The target is a BolA family transcriptional regulator from the bacterial candidate phyla. Its binding site is a stretch of beta strands and their adjoining loops.

Target sequence: MNKKELLKEMEDALSEMGIQVKYETITGDGGYCKYKDKECIILNRVLPMSARVSALKSILKDLLSKREDVFIKPVVRDSIYGDENDQNSQ

Starting design, an 87-residue minibinder: SVEKEIEKRLKKFKKKVSEELGEDVSSNIPFGIGPKSDKKKNKKKFLVKAIKPPSKDKKTKEKLDKLLEELAKELEKEFPAEFYIFQ

The predicted pose of the binder on its target:
Amino acid sequence: MNKKELLKEMEDALSEMGIQVKYETITGDGGYCKYKDKECIILNRVLPMSARVSALKSILKDLLSKREDVFIKPVVRDSIYGDENDQNSQ
Amino acid sequence: SVEKEIEKRLKKFKKKVSEELGEDVSSNIPFGIGPKSDKKKNKKKFLVKAIKPPSKDKKTKEKLDKLLEELAKELEKEFPAEFYIFQ
């Protein structure tokens, strides 16, 4: 799965969880935040694709570690965790 | 300007936090103001962000959460702004 496809799949998975990803002009990279008691993710709009992917991977891993009954597609789950396993296998 | 008025309110808020919870708490709450990315061109909006510091204890966390929630309501009522709390 290429980075553009993975980014969209992660955005879609977060949207299914009720968490919107928005790209805004902010200081710093952004992250997980709250707006009117609703969860969302604000990322700096100037972030390159690889940084967006890395940020959403990190946030999703954290959310999945704390939440039960969250479905993500197996191919997306493998992409989120698979790079770490591949690196660690050597 | 609206941005300058928001800045004034944020300075008052930081002073209030310093008085109630201590300088170390207030100094660790960075604020940012920027233009909201907006598909509706008729209304100018601002994105106001606050970074909530990690809590030292439950009581401080609860007090800070209440103060930030009150600030958010005041800013959004008085200004064309959206207030986001990051951790």

All structures and binding outcomes here are computed rather than measured. The site runs from target Lys22 to Ile42, and the starting binder meets it mainly with three strands and its third helix. Mutations are always in the binder, and each variant is built from the current lead, initially the starting design.

Problem: Is p.Glu69Ile + p.Glu82Phe + p.Phe83Ile + p.Phe86Pro a predicted gain, loss or wash?

Solution: A large loss, with no reliable binding arrangement found. Three mutations fall in the third strand, where Phe86 lies against target Gly30, Gly31, Cys33 and Ile42. Proline lacks both the aromatic ring and a backbone NH, making it a plausible but unproven culprit.

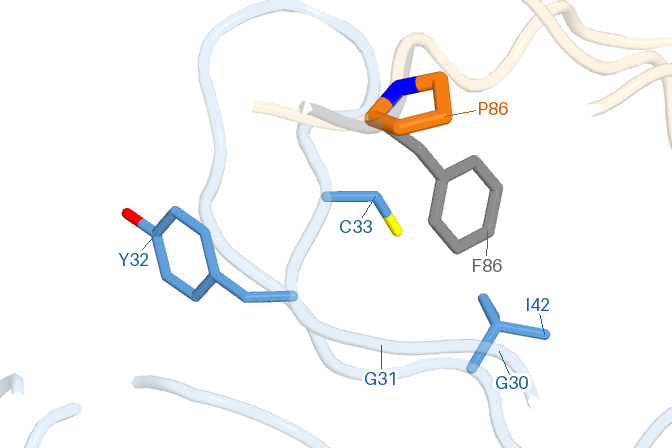
The p.Phe86Pro mutation is overlaid on the earlier pose near target Gly30, Gly31, Cys33 and Ile42, with the old side chain gray, the new one orange and target residues blue. In every panel, a dashed line is a polar contact in that particular model; a bond that most other predictions lack is treated as absent in the text.

Problem: Does p.Gly34His + p.Glu69Asp raise predicted binding?

Solution: It does, greatly, and this variant becomes the current lead. In the first strand, Gly34 only grazes target Thr25, whereas histidine supplies a ring that rests against target Ile26 and Thr27. In the third helix, Asp69 gains a salt bridge to target Lys34, though it remains near the like-charged target Asp37. Together these seem to outweigh the loss of Ser37's hydrogen bond to the backbone-linked contact at target Glu24.

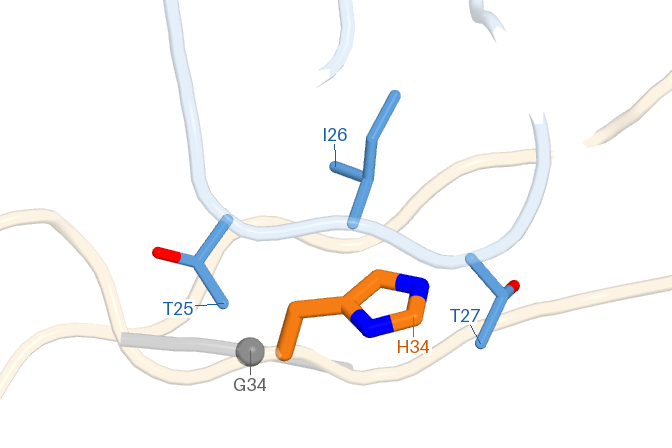
The p.Gly34His mutation is shown beside target Thr25, Ile26 and Thr27.

Problem: Is p.Glu82Asn + p.Phe83Val + p.Tyr84Thr + p.Gln87Asn a predicted improvement over the current lead?

Solution: No, it is a large step backward, and no convincing complex emerges. Tyr84, in the third strand, hydrogen-bonds to target Lys22 and nestles among target Cys33, Tyr35, Cys40 and Ile42. Threonine is probably too short to do both, although three neighbours shrink alongside it.

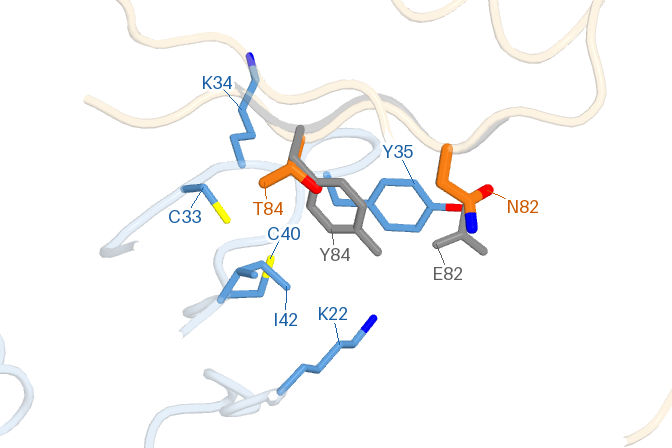
The p.Tyr84Thr and p.Glu82Asn mutations are overlaid on the earlier pose near target Lys22, Cys33, Tyr35, Cys40 and Ile42.

Problem: For p.Leu10Phe + p.Gly32Phe, is the prediction gain, loss or wash?

Solution: Loss. Position 10, in the first helix, stays clear of the target, and the new first-strand Phe32 only brushes target Thr27. Meanwhile Lys49 loses a hydrogen bond to that threonine, and Glu76 loses its salt bridge to target Lys36. The added bulk apparently displaces more than it contributes.

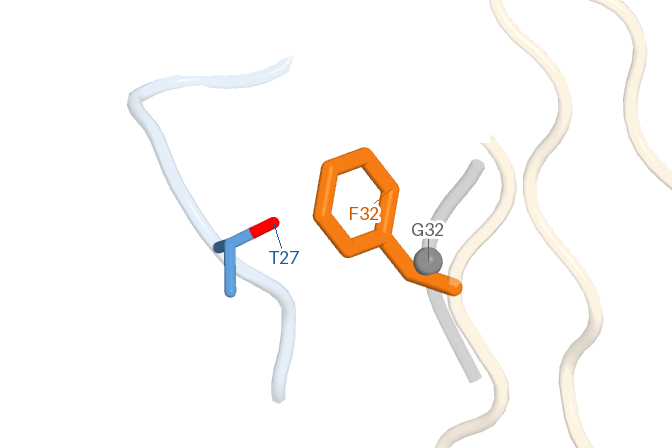
The p.Gly32Phe mutation is shown beside target Thr27.

Problem: Should p.Glu76Met + p.Ile85Met raise binding in the model?

Solution: No, it lowers it sharply, leaving no dependable pose. Methionine cannot reproduce the salt bridge from third-helix Glu76 to target Lys36. Ile85 pairs backbone to backbone with target Lys34, and its branched side chain may support that strand better than methionine does.

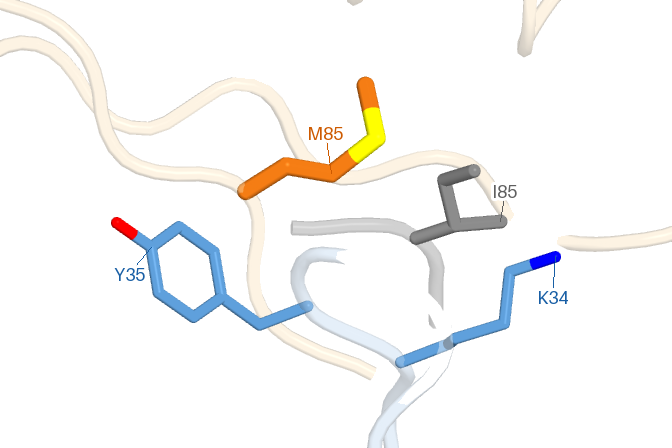
The p.Ile85Met mutation is overlaid on the earlier pose near target Lys34 and Tyr35.

Problem: Does p.Gly32Phe + p.Lys49Gln improve on the current lead's computed binding?

Solution: Yes, and it takes over as lead. Phe32 now sits against target Thr27. In the second strand, Gln49 gives up lysine's side-chain hydrogen bond to that threonine, keeps the bond to its backbone, and presses against it and target Ile26. His34 gains hydrogen bonds to target Thr27, and Phe86 reaches target Ile26, though Glu76 loses its salt bridge. Since p.Gly32Phe also featured in a losing variant, its value may depend on the accompanying mutation.

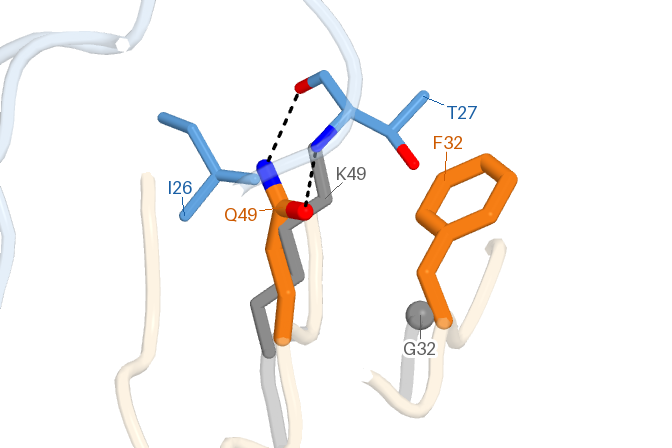
The p.Lys49Gln and p.Gly32Phe mutations are shown with target Ile26 and Thr27.

Problem: What is predicted for p.Glu76His + p.Phe83Trp + p.Ile85Val + p.Phe86Leu: gain, loss or wash?

Solution: A heavy loss. Val85 lacks the backbone bond to target Lys34, and the smaller Leu86 no longer reaches target Ile26 or Ile42. Asp69's salt bridge and a His34 hydrogen bond also go. His76 and Trp83 both engage target Tyr35, but that seems poor compensation for a loosened third strand.

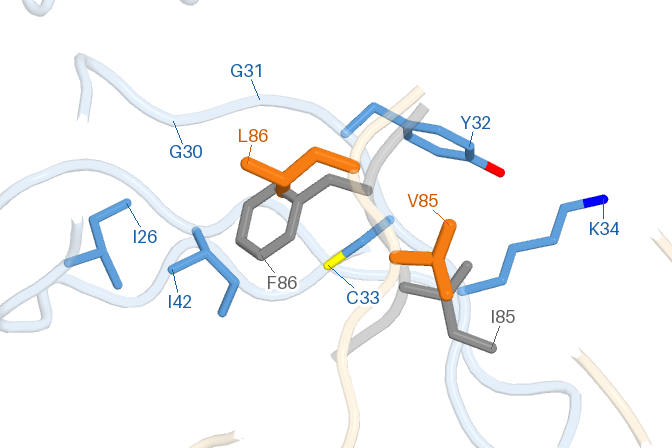
The p.Phe86Leu and p.Ile85Val mutations are shown with target Ile26, Cys33, Lys34 and Ile42.

Problem: Is p.Phe32Leu + p.Gln49Val expected to raise binding?

Solution: No, it lowers it considerably. Leu32 only skims target Thr27, while Val49, short and without a polar side chain, leaves the target altogether. His34 loses its hydrogen bonds to the threonine, and Leu47 loses target Ile26. Glu76 regains its salt bridge, but the grip on this loop appears to matter more.

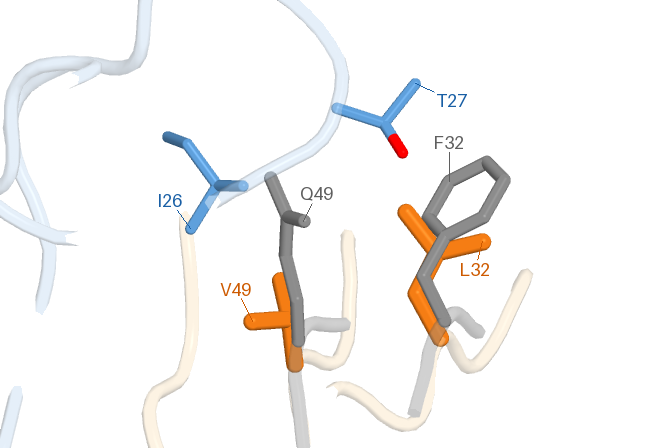
The p.Gln49Val and p.Phe32Leu mutations are shown with target Ile26 and Thr27.

Problem: Is p.Glu3Lys + p.Ser27Lys + p.Ile29Leu + p.Lys45Ile computed to outperform the current lead?

Solution: Yes, it is an improvement and becomes the lead. None of these positions, spread over two helices, a loop and the second strand, holds a lasting target contact. Binder Lys36 settles against target Glu24 while Gln87 eases away from target Tyr32, which hardly explains the gain. An effect on the binder's own fold is possible.

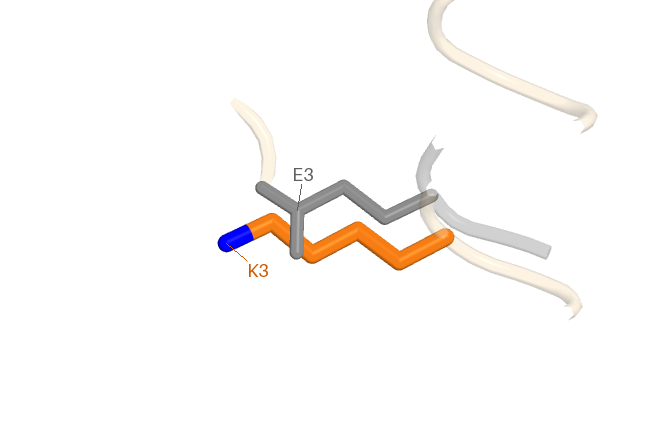
The p.Glu3Lys mutation is shown, with no target residue close enough to draw.

Problem: Does p.Ser18Gly + p.Ser55Ile come out as a predicted gain, loss or wash?

Solution: Wash, so the lead stays. Neither the first-helix position 18 nor the loop position 55 engages the target, before or after.

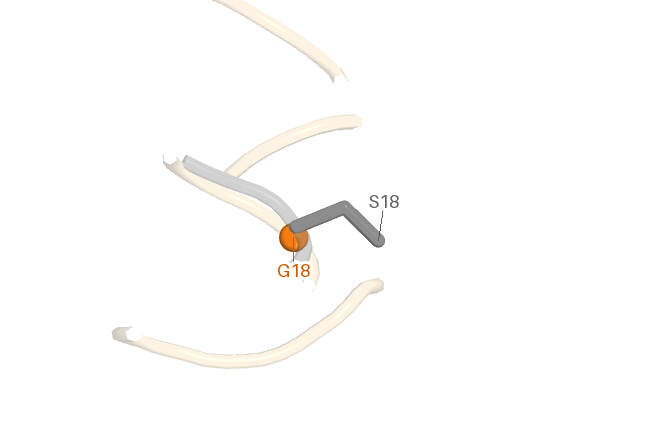
The p.Ser18Gly mutation is shown, with no target residue nearby.

Problem: Does p.Val2Ser + p.Lys43Arg increase modelled binding?

Solution: It doesn't; binding is flat and the lead is kept. Both positions lie outside the interface, and arginine preserves the second strand's positive charge at 43.

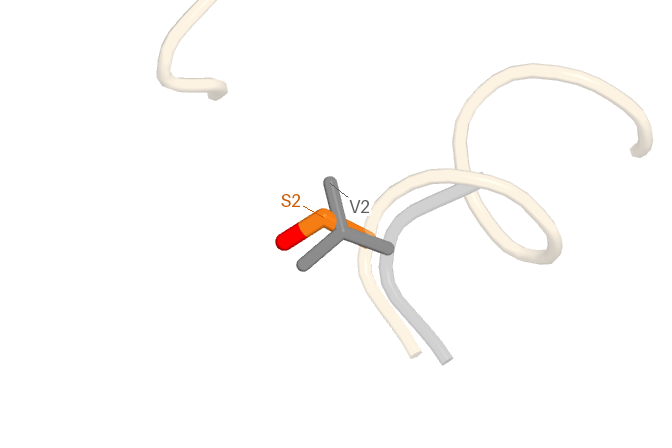
The p.Val2Ser mutation is shown, with no target residue in range.

Problem: Is p.Lys36His + p.Glu76Ile + p.Glu82Ala + p.Ile85Met a predicted advance on the current lead?

Solution: No, it is a major setback. First-strand His36 still touches target Glu24 but, being shorter and mostly neutral, forms no salt bridge. Met85 keeps the backbone bond to target Lys34 yet loses isoleucine's snug fit against it, and Tyr84's hydrogen bond to target Lys22 disappears. Ile76 and Ala82 retain their partners, so the lost polar contacts are reasonable suspects.

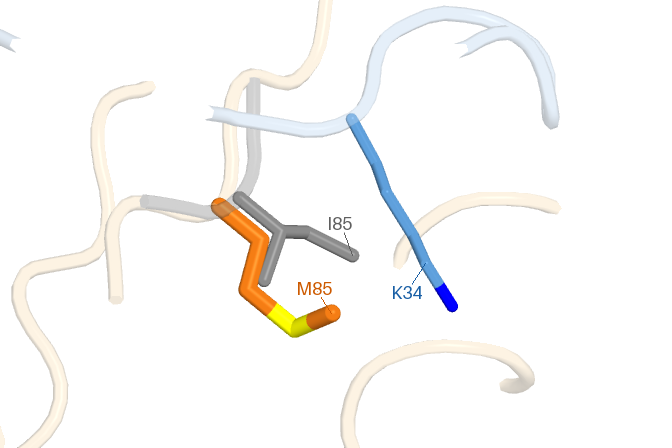
The p.Ile85Met mutation is shown beside target Lys34.

Problem: Gain, loss or wash: what does the model make of p.Lys27Ser + p.His34Asn + p.Asp69Ser + p.Glu82Ile?

Solution: Loss. Asn34 keeps one hydrogen bond to target Thr27 but misses its backbone and covers less of the loop than the histidine ring. Ser69 trades the salt bridge to target Lys34 for a hydrogen bond to target Asp37, and Tyr84 releases target Lys22. Relieving the like-charge clash is evidently not enough in this combination.

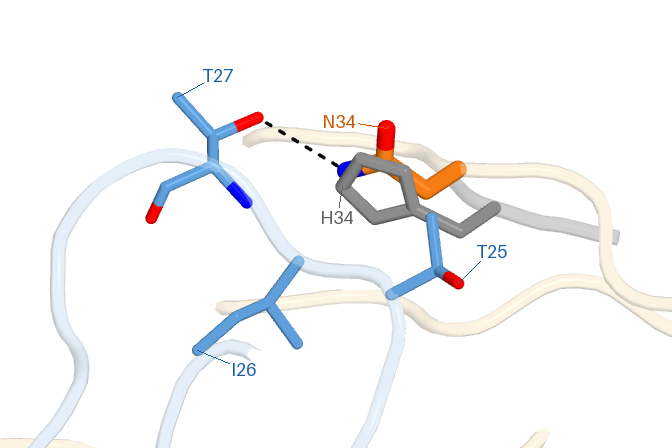
The p.His34Asn mutation is shown with target Thr25, Ile26 and Thr27.

Problem: Would p.Phe32Asp + p.Lys36Met + p.Leu47Gln + p.Gln49Ala strengthen predicted binding?

Solution: No, it weakens it greatly, and the binder shifts position. Met36 and Gln47 leave target Glu24 for target Lys22 and Ile42, respectively, and Ala49 reaches nothing. Asp32 hydrogen-bonds to target Thr27, but His34 lets go of it. The original side chains probably hold the first two strands in place together.

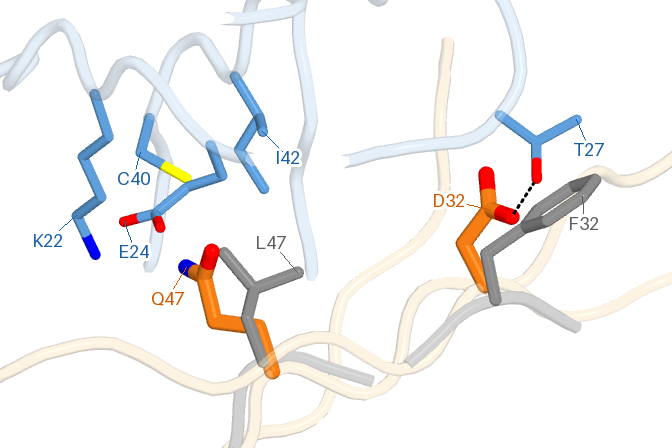
The p.Leu47Gln and p.Phe32Asp mutations are shown near target Glu24, Thr27 and Ile42, with the old binder overlaid on the new pose.

Problem: Is p.Glu19Asn + p.Lys66Glu modelled as better than the current lead?

Solution: No, it is on par, and the lead stands. These positions in the first and third helices have no steady target partner, so even a charge reversal seems to matter little.

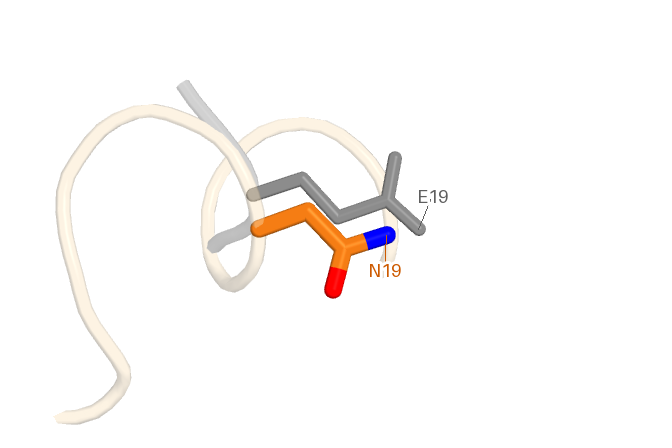
The p.Glu19Asn mutation is shown, with no target residue close by.

Problem: Is the forecast for p.Lys36Tyr + p.Leu47Val + p.Glu76Tyr + p.Phe86Glu a gain, a loss or a wash?

Solution: A steep loss, with no trustworthy complex. Glu86 would put a charge against the nonpolar patch formed by target Ile26, Cys33 and Ile42. Tyr36 cannot form a salt bridge to target Glu24, and Val47 has less reach than leucine. Any of these could contribute.

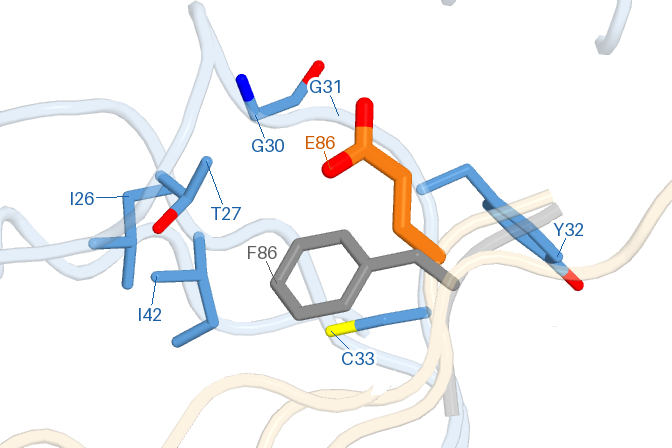
The p.Phe86Glu mutation is overlaid on the earlier pose near target Ile26, Cys33 and Ile42.

Problem: Does p.Phe32Leu + p.Glu82Asp lift computed binding?

Solution: It doesn't; it lowers it markedly. Asp82 leaves target Tyr35 for a salt bridge to target Lys38, and Asp65 picks up target Lys34 and Tyr35. Leu32 still meets target Thr27, but His34 loses all hold on it. His34 loses its hydrogen bonds in both Leu32 variants, suggesting that the Phe32 ring helps position it.

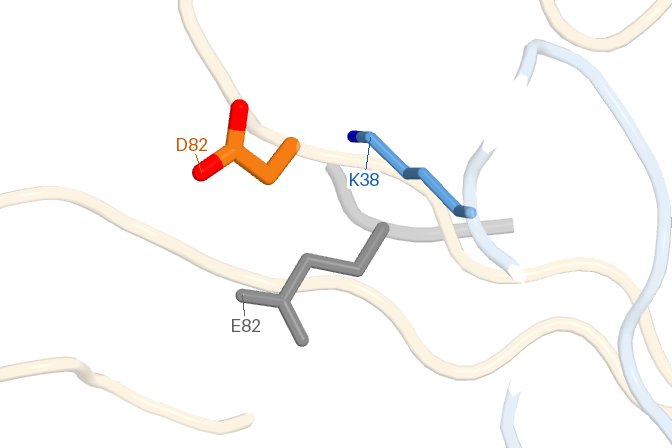
The p.Glu82Asp mutation is shown beside target Lys38, with the old binder overlaid on the new pose.

Problem: Is p.Glu20Leu + p.Ser26Gly an expected improvement over the current lead?

Solution: No, the two are about level, so the lead is retained. These positions in the first two helices stay out of contact with the target.

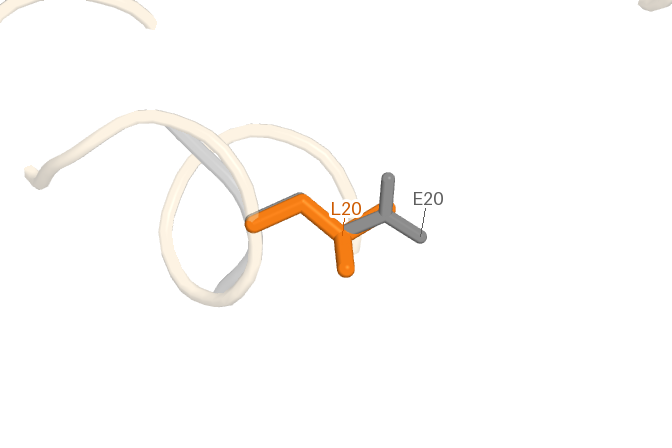
The p.Glu20Leu mutation is shown, with no target residue near enough to draw.

The best design overall carries p.Glu3Lys + p.Ser27Lys + p.Ile29Leu + p.Gly32Phe + p.Gly34His + p.Lys45Ile + p.Lys49Gln + p.Glu69Asp. It is predicted to bind far better than the start, with a confidently modelled interface.

Final sequence: SVKKEIEKRLKKFKKKVSEELGEDVSKNLPFFIHPKSDKKKNKKIFLVQAIKPPSKDKKTKEKLDKLLDELAKELEKEFPAEFYIFQ

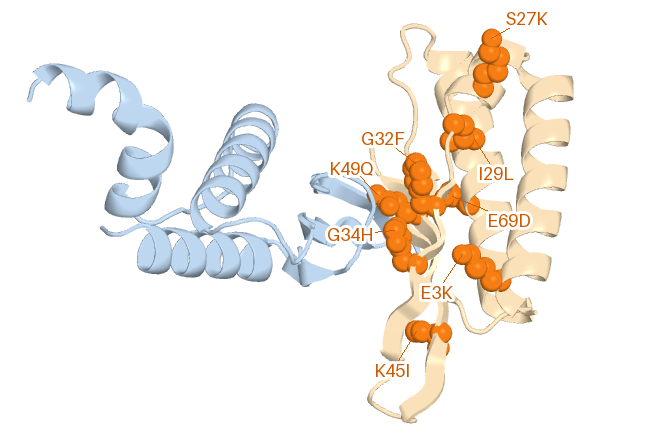
The final complex shows the target in pale blue, the binder in pale orange and side chains that differ from the start as orange spheres.

The predictions favor a binder that holds two neighbouring regions. Around target Ile26 and Thr27, they favor an aromatic ring at binder position 32, a hydrogen-bonding histidine at 34, leucine at 47 and a long polar glutamine at 49. Along the target strand from Tyr32 to Tyr35, they favor backbone pairing through Ile85 and Gln87, with the large rings of Tyr84 and Phe86 covering target Cys33 and Ile42. Complementary charges flank these regions: binder Lys36 meets target Glu24, and binder Asp69 meets target Lys34. Binder Glu76 and Glu82 lie against target Lys36 and Tyr35.

The predictions disfavor shrinking those rings, placing proline or a charge at 86, shortening 49, removing the charge at 36, or accepting new peripheral salt bridges at the expense of the hold on target Thr27. Mutations away from the interface are mostly neutral, with one set helping. Because every variant combines mutations, these preferences for individual positions remain inferences.